# Antibody Fv variants against the UPF0102 protein HY280_03645

Target, UPF0102 protein HY280_03645 from a Nitrospinota bacterium: MFEFLKKFKQKALVYGKSSEKTAEKYLRKKGYKIVETNYRCKKGEIDIIALHKKYLVFCEVKARRNQTYGSALEAVTPSKIRKIRLTAEDYLLKKNLKDADCRFDVLTIDETPDGTRMELITNAF

Starting Fv, heavy (HC) and light (LC) variable domains: VH: EVQLQQSGAELVRPGASVKLSCTASGFTITRFLIHWVKQRPEQGLEWIGRIIPMLNLTRYAPKFQDKATITADTSSNTAYLQLSSLTSEDTAVYYCTREDPSRGGGLDYWGQGTTLTVSS VL: DIQMTQTTSSLSASLGDRVTISCRASQDIDDLLNWYQQKPDGTVKLLIYYANKLYSGVPSRFSGSGSGTDYSLTISNLEQEDIATYFCQQDTEFGSTFGGGTKLEIK

Computed backbone of the complex, before any changes:
Amino acid sequence: MFEFLKKFKQKALVYGKSSEKTAEKYLRKKGYKIVETNYRCKKGEIDIIALHKKYLVFCEVKARRNQTYGSALEAVTPSKIRKIRLTAEDYLLKKNLKDADCRFDVLTIDETPDGTRMELITNAF
Amino acid sequence: EVQLQQSGAELVRPGASVKLSCTASGFTITRFLIHWVKQRPEQGLEWIGRIIPMLNLTRYAPKFQDKATITADTSSNTAYLQLSSLTSEDTAVYYCTREDPSRGGGLDYWGQGTTLTVSS
Amino acid sequence: DIQMTQTTSSLSASLGDRVTISCRASQDIDDLLNWYQQKPDGTVKLLIYYANKLYSGVPSRFSGSGSGTDYSLTISNLEQEDIATYFCQQDTEFGSTFGGGTKLEIK
Repeated sequence: MFEFLKKFKQKALVYGKSSEKTAEKYLRKKGYKIVETNYRCKKGEIDIIALHKKYLVFCEVKARRNQTYGSALEAVTPSKIRKIRLTAEDYLLKKNLKDADCRFDVLTIDETPDGTRMELITNAF
Repeated sequence: EVQLQQSGAELVRPGASVKLSCTASGFTITRFLIHWVKQRPEQGLEWIGRIIPMLNLTRYAPKFQDKATITADTSSNTAYLQLSSLTSEDTAVYYCTREDPSRGGGLDYWGQGTTLTVSS
Repeated sequence: DIQMTQTTSSLSASLGDRVTISCRASQDIDDLLNWYQQKPDGTVKLLIYYANKLYSGVPSRFSGSGSGTDYSLTISNLEQEDIATYFCQQDTEFGSTFGGGTKLEIK
């Protein structure tokens, strides 16, 4: 039992890192400067914090496998949006960022048998 | 026409503090990152840290965390490097340099350097 | 911190030669690697960014290659003006470091 759980945890960690690395590369190619990754506080988590043009961007990465056909960008749940906004406020306060123009982006990564599809929604919420 | 103009040479005593300046022309620092780099005589380049002036957000190399303070004044288009508790190890040329955050890396314009000498 | 190693501290070559300068990172830096030229007068110029992107105005005889932890700068058809010290630099979200430099001399 313990060996099974350990192997399962290792698989999940490796997979999560691969998706995050892919997201970072994609965003850099889109002109984003990555400032911080995996910011966490008691209120939630933010996957990627970056600069893009004049904005400080808080980006949520959604990785999906074998998801719905013709997968449209599924909106982040209202509960998740609230957690992301509260976590962004915590970041701004801790970094003493007074007048930053902020933006919330979503990057989806759909891994299908035909390959990886990526879609970036700027100003998603 | 892009230039970074640094303040002149400094001769200071051990234990003192100094503030070096870097004034940009041909661009506004609010849309860029400003980095500071140290070079001791006959030595290589050593990254001190950088500031994102739009956000007043800094990052430092661990070695300089308690030595250096990087600031920016967007109204004068100028970045600063303050060094505290100076010792002979701080004797070096100090460069400011610019990063375009949309390029994916690279310090594309460098100041002429400021020579700092720490001497008794 | 990520260490950047340039094992060759100096290199001597003839005009017209092709030279390669190596740089190794202590961990994968995801192609976030830049190359700089420092002339004897102290002037520093960006040559290559993002491992293999040629900076605007830099002669095409300069090229960058590599990935992961191993990177190289190649200068083809060496010219007198290429007498300089060459530095690699990693610049990730964890901070930045330079290699120790490789001094290039023309014999």

The site spanned helical residues (Lys21, Glu24, Arg28, Tyr91, Lys95), strand residues (Lys33 through Thr37, Leu51) and nearby loops (including Gly31, Lys54, Leu97 and Ala100). Initially, acidic antibody side chains paired with Lys21, Lys25, Arg28 and Lys33, while CDR-H2 lay against Lys54, Leu56 and Lys95.

Every structure and binding effect here was computed, not measured. Each mutant was built on, and compared with, the best design so far, the incumbent. Antibody residues carry HC or LC and are numbered sequentially along each chain; unprefixed residues are the target's.

## 1. HC L57Y

Introducing HC L57Y lowered predicted affinity. In CDR-H2, HC Leu57 had rested against Lys95. The larger tyrosine kept that contact and reached Val35, while HC Met54 picked up Leu51. These added contacts did not explain the loss.

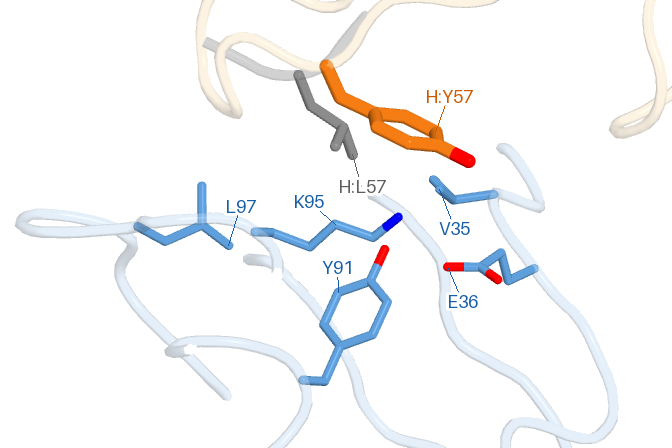
HC L57Y near Val35, Tyr91, Lys95 and Leu97, with the old side chain gray, the new one orange and target residues blue. The close-ups each come from a single predicted structure, whose polar contacts are dashed; the description keeps to bonds found in a majority of the models.

## 2. HC I52G, HC S102D, LC D30Y, LC E93D

In the model, this combination bound far worse, with no reliable placement on the target. LC Asp30 had paired with Lys25 and Arg28, and LC Glu93 with Arg28; both HC positions had been peripheral. Removing one acid and shortening another may have hurt, but no change was isolated.

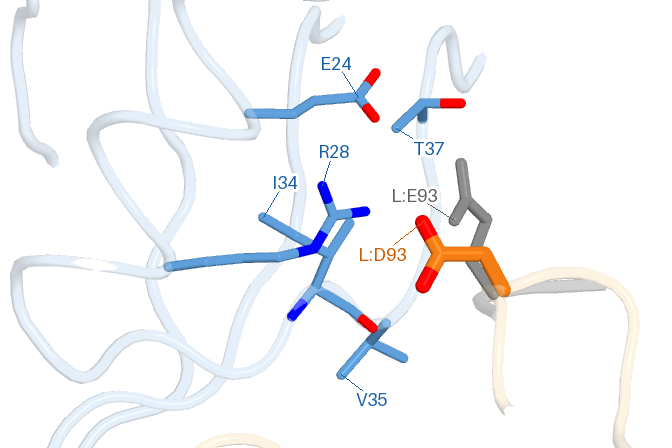
LC E93D overlaid near Glu24, Arg28, Ile34 and Thr37.

## 3. HC R31Q, HC L57M, HC S102L, LC L32W

Predicted binding after these changes fell far below the incumbent's, and the complex was uncertain. HC Arg31 and HC Ser102 had only grazed the target, whereas HC Leu57 had contacted Lys95 and LC Leu32 had contacted Arg28. Tryptophan might have crowded Arg28, though any of the four could have been responsible.

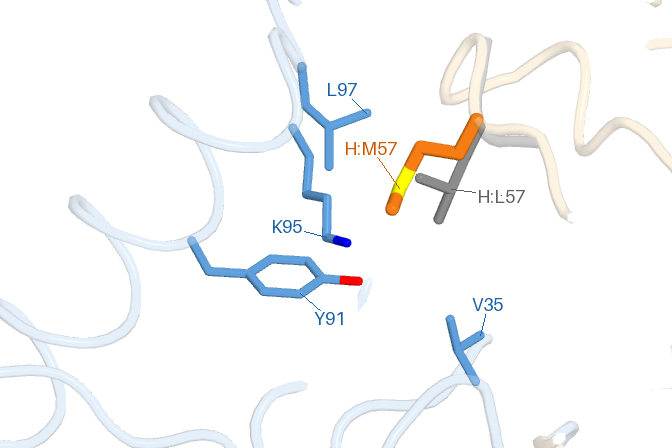
HC L57M overlaid near Val35, Tyr91, Lys95 and Leu97.

## 4. HC L57I

The computed effect of HC L57I was unfavorable. Isoleucine gave up leucine's contact with Lys95 and only brushed Val35 and Tyr91, and the LC Asp30 salt bridge to Lys25 disappeared. Branching closer to the backbone probably suited this spot less well.

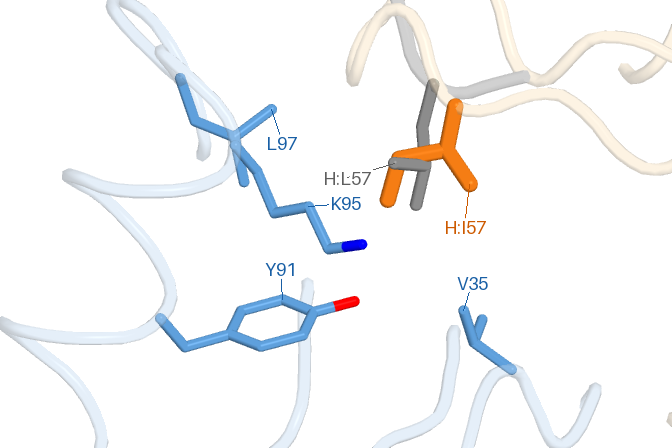
HC L57I among Val35, Tyr91, Lys95 and Leu97.

## 5. LC D28N

Introducing LC D28N left predicted affinity about the same, and the incumbent stayed. The neutral amide in CDR-L1 lost aspartate's salt bridge to Lys21. LC Asp30 took up that lysine while releasing Arg28, which may have compensated.

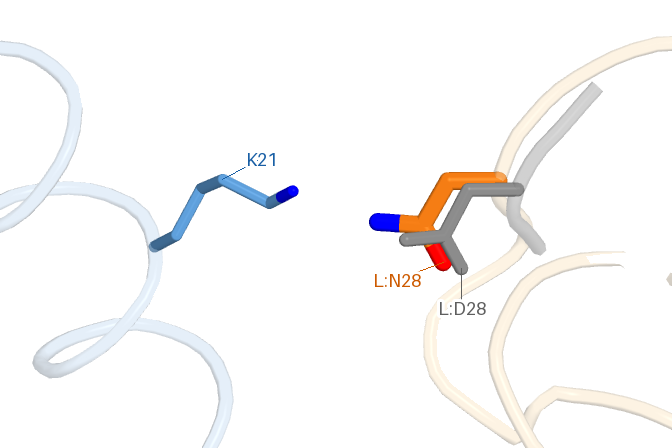
LC D28N beside Lys21.

## 6. HC R59K

In the model, HC R59K made binding no better or worse and was not kept. Both basic side chains merely skimmed Val35 from CDR-H2. New contacts elsewhere, HC Leu57 with Leu97 and LC Glu93 with Thr37, brought no evident benefit.

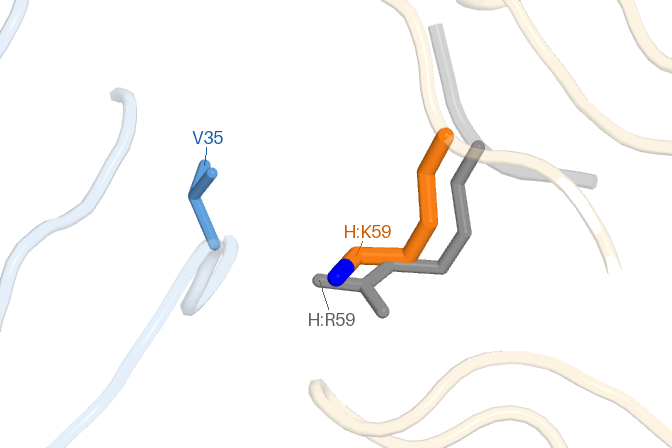
HC R59K beside Val35.

## 7. HC R31W, HC L55P, HC R59P, LC L32I

Binding of this mutant was predicted to be much weaker than the incumbent's, with no dependable pose. HC Leu55 had lain against Leu56 and LC Leu32 against Arg28; the two arginines had made little contact. Proline restricts the backbone, so placing two in CDR-H2 could have distorted it, although this was not tested separately.

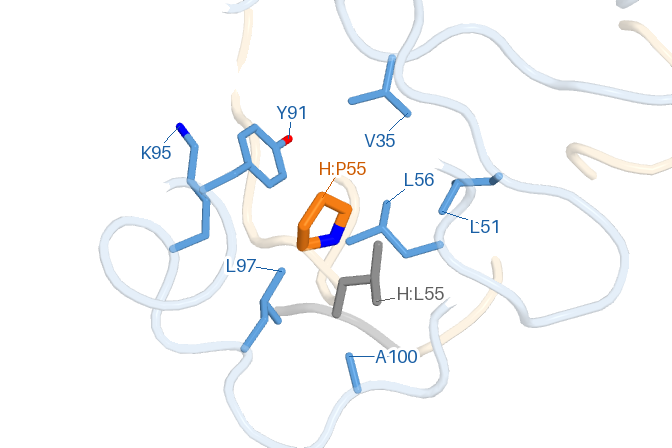
HC L55P near Leu51, Leu56, Leu97 and Ala100.

## 8. LC D30K

The computed effect of LC D30K was favorable, making this mutant the incumbent. In CDR-L1, aspartate had formed salt bridges with Lys25 and Arg28. Lysine instead paired with Glu24, despite sitting near the positive Arg28, and LC Glu93 gained a hydrogen bond to Thr37.

The helix was mostly basic, but the long lysine reached an acid that had been uncomfortably close to LC Glu93. Giving Glu24 a partner plausibly outweighed the lost pairs.

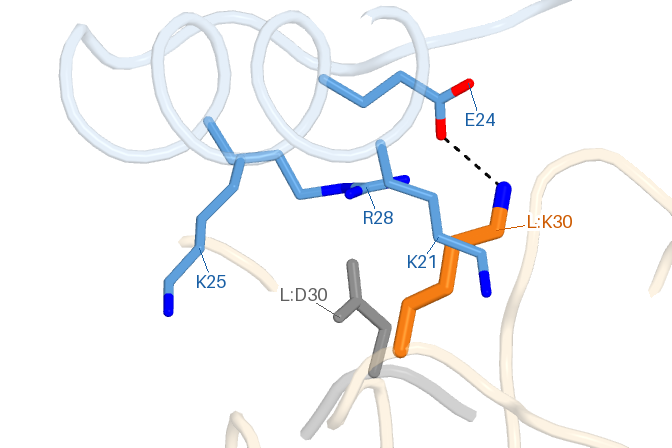
LC D30K facing Lys21, Glu24, Lys25 and Arg28.

## 9. HC M54Q, LC D28G, LC D91S, LC E93H

Introducing these changes sharply reduced predicted affinity and left the binding mode unresolved. HC Met54 had contacted Lys54, LC Asp28 had paired with Lys21, LC Asp91 had grazed Lys33, and LC Glu93 had hydrogen-bonded to Thr37. Removing three acids opposite a lysine-rich surface was one possible cause.

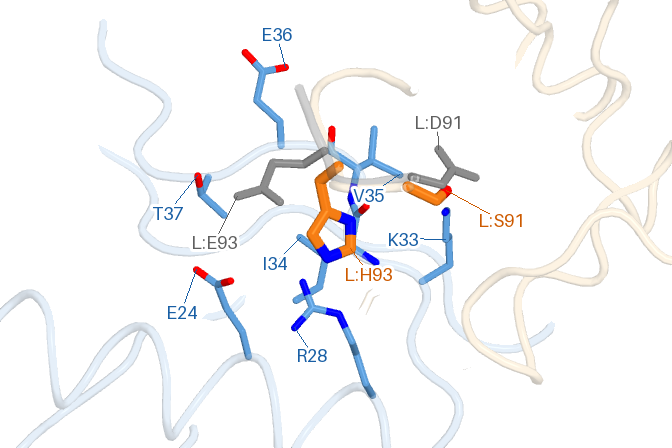
LC E93H and LC D91S overlaid near Glu24, Arg28, Lys33 and Thr37.

## 10. LC E93I

In the model, LC E93I left the antibody far worse at binding. This CDR-L3 glutamate had hydrogen-bonded to Thr37, albeit near the like-charged Glu24. The Fv now docked differently, with isoleucine just reaching Lys54, suggesting that the glutamate had helped orient this design.

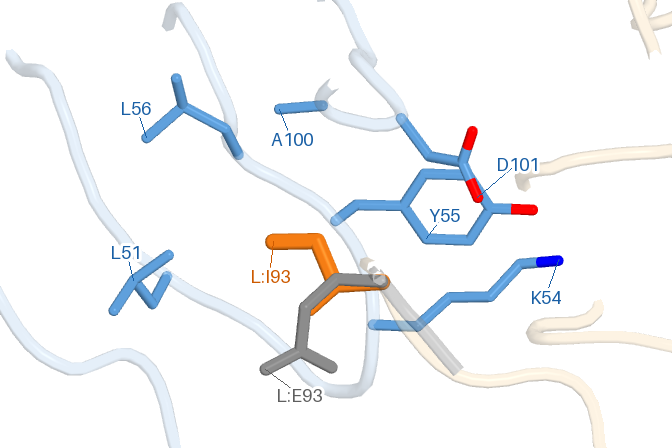
LC E93I near Leu51, Lys54, Tyr55 and Leu56, with the designs superimposed.

## 11. HC M54W

Predicted binding after HC M54W surpassed the incumbent's, and the change was carried forward. Methionine had leaned on Lys54 from CDR-H2. Tryptophan settled against Leu51, which HC Leu55 stopped contacting. The broad indole ring probably covered this hydrophobic strand residue more effectively.

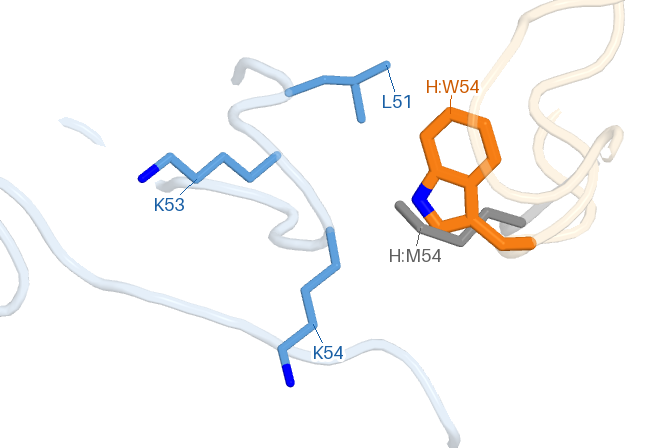
HC M54W near Leu51, Lys53 and Lys54.

## 12. LC E93I with HC Trp54 present

The computed effect of LC E93I on this background was strongly unfavorable. Glutamate had contacted Ile34 and Thr37, hydrogen-bonding to the latter. The Fv again moved, placing isoleucine against Arg82, Arg85 and Leu86, away from the original site. HC Trp54 apparently could not hold the pose without the glutamate.

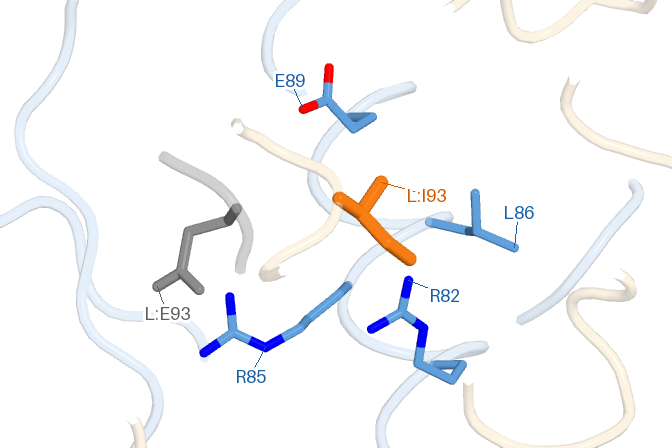
LC E93I near Arg82, Arg85, Leu86 and Glu89, with the designs superimposed.

## 13. HC R50W, HC L57Y, LC Y50S, LC E93I

Introducing these four changes raised predicted affinity, and all passed into the new incumbent. HC Tyr57 retained leucine's contacts with Lys95 and Leu97, and added packing and a hydrogen bond with Tyr91. LC Ile93 lay along Ile34, Val35 and Thr37, trading glutamate's hydrogen bond for nonpolar contact and removing the negative charge near Glu24.

HC Arg50 had grazed Val35, and LC Tyr50 had grazed Lys25 and Arg28; neither replacement made steady contact. Elsewhere, HC Trp54 left Leu51 to hydrogen-bond with the Lys54 backbone, HC Ser102 met Gly31, and LC Lys30 no longer sat near Arg28.

HC L57Y and LC E93I had each lowered predicted affinity alone on earlier backgrounds. Their value therefore seemed to depend on context, and no single change could be credited.

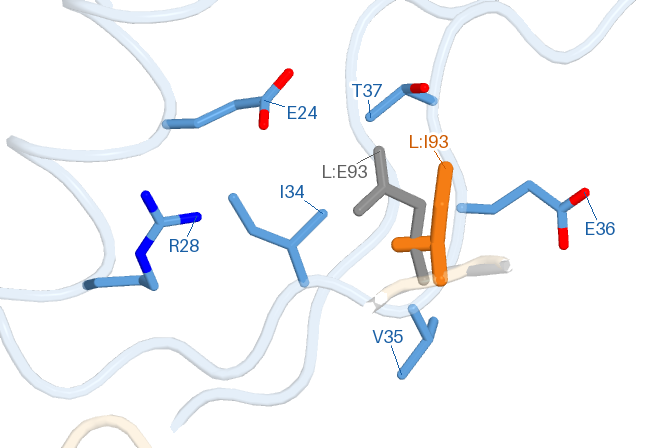
LC E93I near Glu24, Arg28, Ile34, Val35 and Thr37.

## 14. HC W54V

In the model, HC W54V weakened binding greatly. Valine touched Lys54 but could not supply tryptophan's hydrogen bond to its backbone. The Fv shifted, separating HC Tyr57 from Lys95 and HC Ser102 from Gly31. Together with the methionine comparison, this suggested a preference for a large ring here.

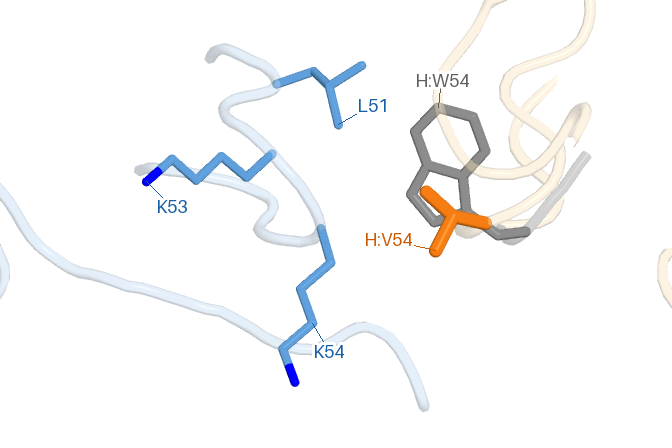
HC W54V near Leu51, Lys53 and Lys54.

## 15. HC Y57L, HC E99S, HC P101Y, LC Y55H

Binding of this mutant was predicted to be far poorer than the incumbent's, and no credible complex emerged. HC Tyr57 had engaged Tyr91, Lys95 and Leu97. In CDR-H3, HC Glu99 had formed a salt bridge with Lys33, which HC Pro101 also contacted; LC Tyr55 had no steady partner. Disturbing two patches together probably contributed.

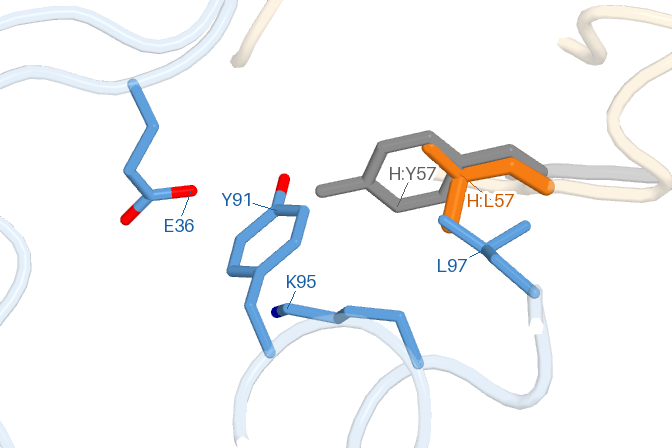
HC Y57L overlaid near Glu36, Tyr91, Lys95 and Leu97.

## 16. HC I52A, HC Y57H, HC P101L, HC S102A

The computed effect of this set was strongly unfavorable. HC Ala52 scarcely reached Leu51, where isoleucine had packed, and HC His57 kept only Leu97 of tyrosine's partners. HC Leu101 preserved the Lys33 contact, but HC Ala102 lost Gly31.

The pose shifted. HC Trp50 and HC Trp54 gained hydrophobic contacts, while salt bridges broke between HC Arg59 and Glu36, LC Asp28 and Lys21, and LC Lys30 and Glu24. The smaller CDR-H2 side chains may have allowed the slip, though neither was isolated.

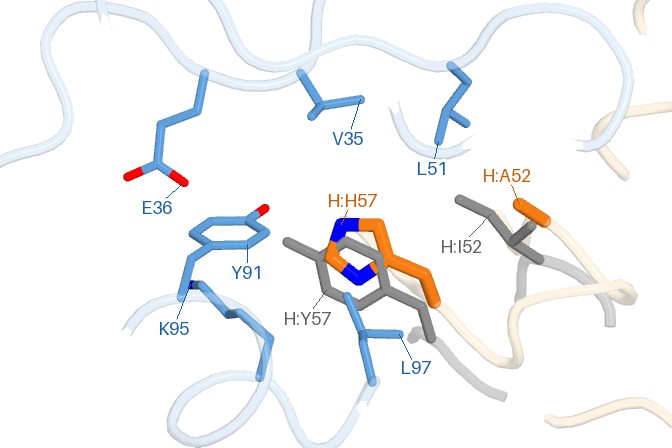
HC Y57H and HC I52A near Val35, Leu51, Tyr91, Lys95 and Leu97.

## The best design and what the target favored

Mutant 13 was the best overall, with a confidently modelled interface and far stronger predicted binding than the start. It carried HC R50W, M54W and L57Y, plus LC D30K, Y50S and E93I.

Final sequence: VH: EVQLQQSGAELVRPGASVKLSCTASGFTITRFLIHWVKQRPEQGLEWIGWIIPWLNYTRYAPKFQDKATITADTSSNTAYLQLSSLTSEDTAVYYCTREDPSRGGGLDYWGQGTTLTVSS VL: DIQMTQTTSSLSASLGDRVTISCRASQDIKDLLNWYQQKPDGTVKLLIYSANKLYSGVPSRFSGSGSGTDYSLTISNLEQEDIATYFCQQDTIFGSTFGGGTKLEIK

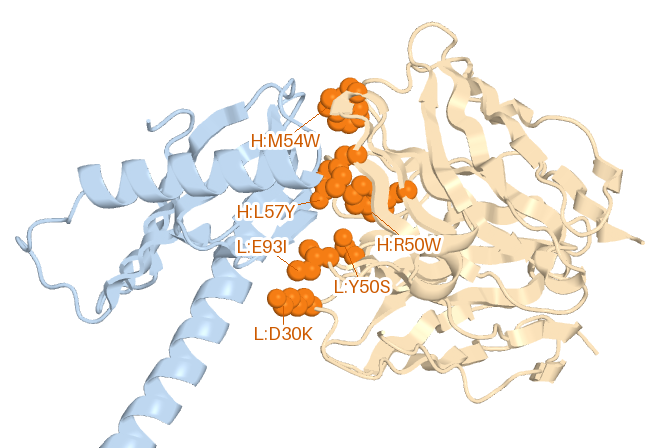
The final complex, with the target pale blue, the antibody pale orange and side chains differing from the start as orange spheres.

The predictions favored matching charges to individual neighbors on this largely basic surface. The clearest single-change support was for LC Lys30, paired with Glu24, and for a large aromatic, HC Trp54, near Leu51 and Lys54. HC Tyr57 against Tyr91, Lys95 and Leu97, and hydrophobic LC Ile93 along the Ile34 to Thr37 strand, were favored only in combination with HC Trp50 and LC Ser50.

The final model also relied on HC Glu99, HC Pro101 and HC Leu33 around Lys33, and on nonpolar HC Ile52, HC Leu55 and LC Leu32 against Leu51, Ala100 and Arg28, respectively. None was tested alone. HC Arg59 paired with Glu36 and LC Asp28 with Lys21, though both had tolerated conservative changes early on.

The predictions argued against a small side chain at HC 54, isoleucine at HC 57, and introducing HC Tyr57 or LC Ile93 alone into the earlier designs. Stripping several acids, adding prolines to CDR-H2 and disturbing the Lys33 contacts also looked risky, although that evidence came only from combined changes.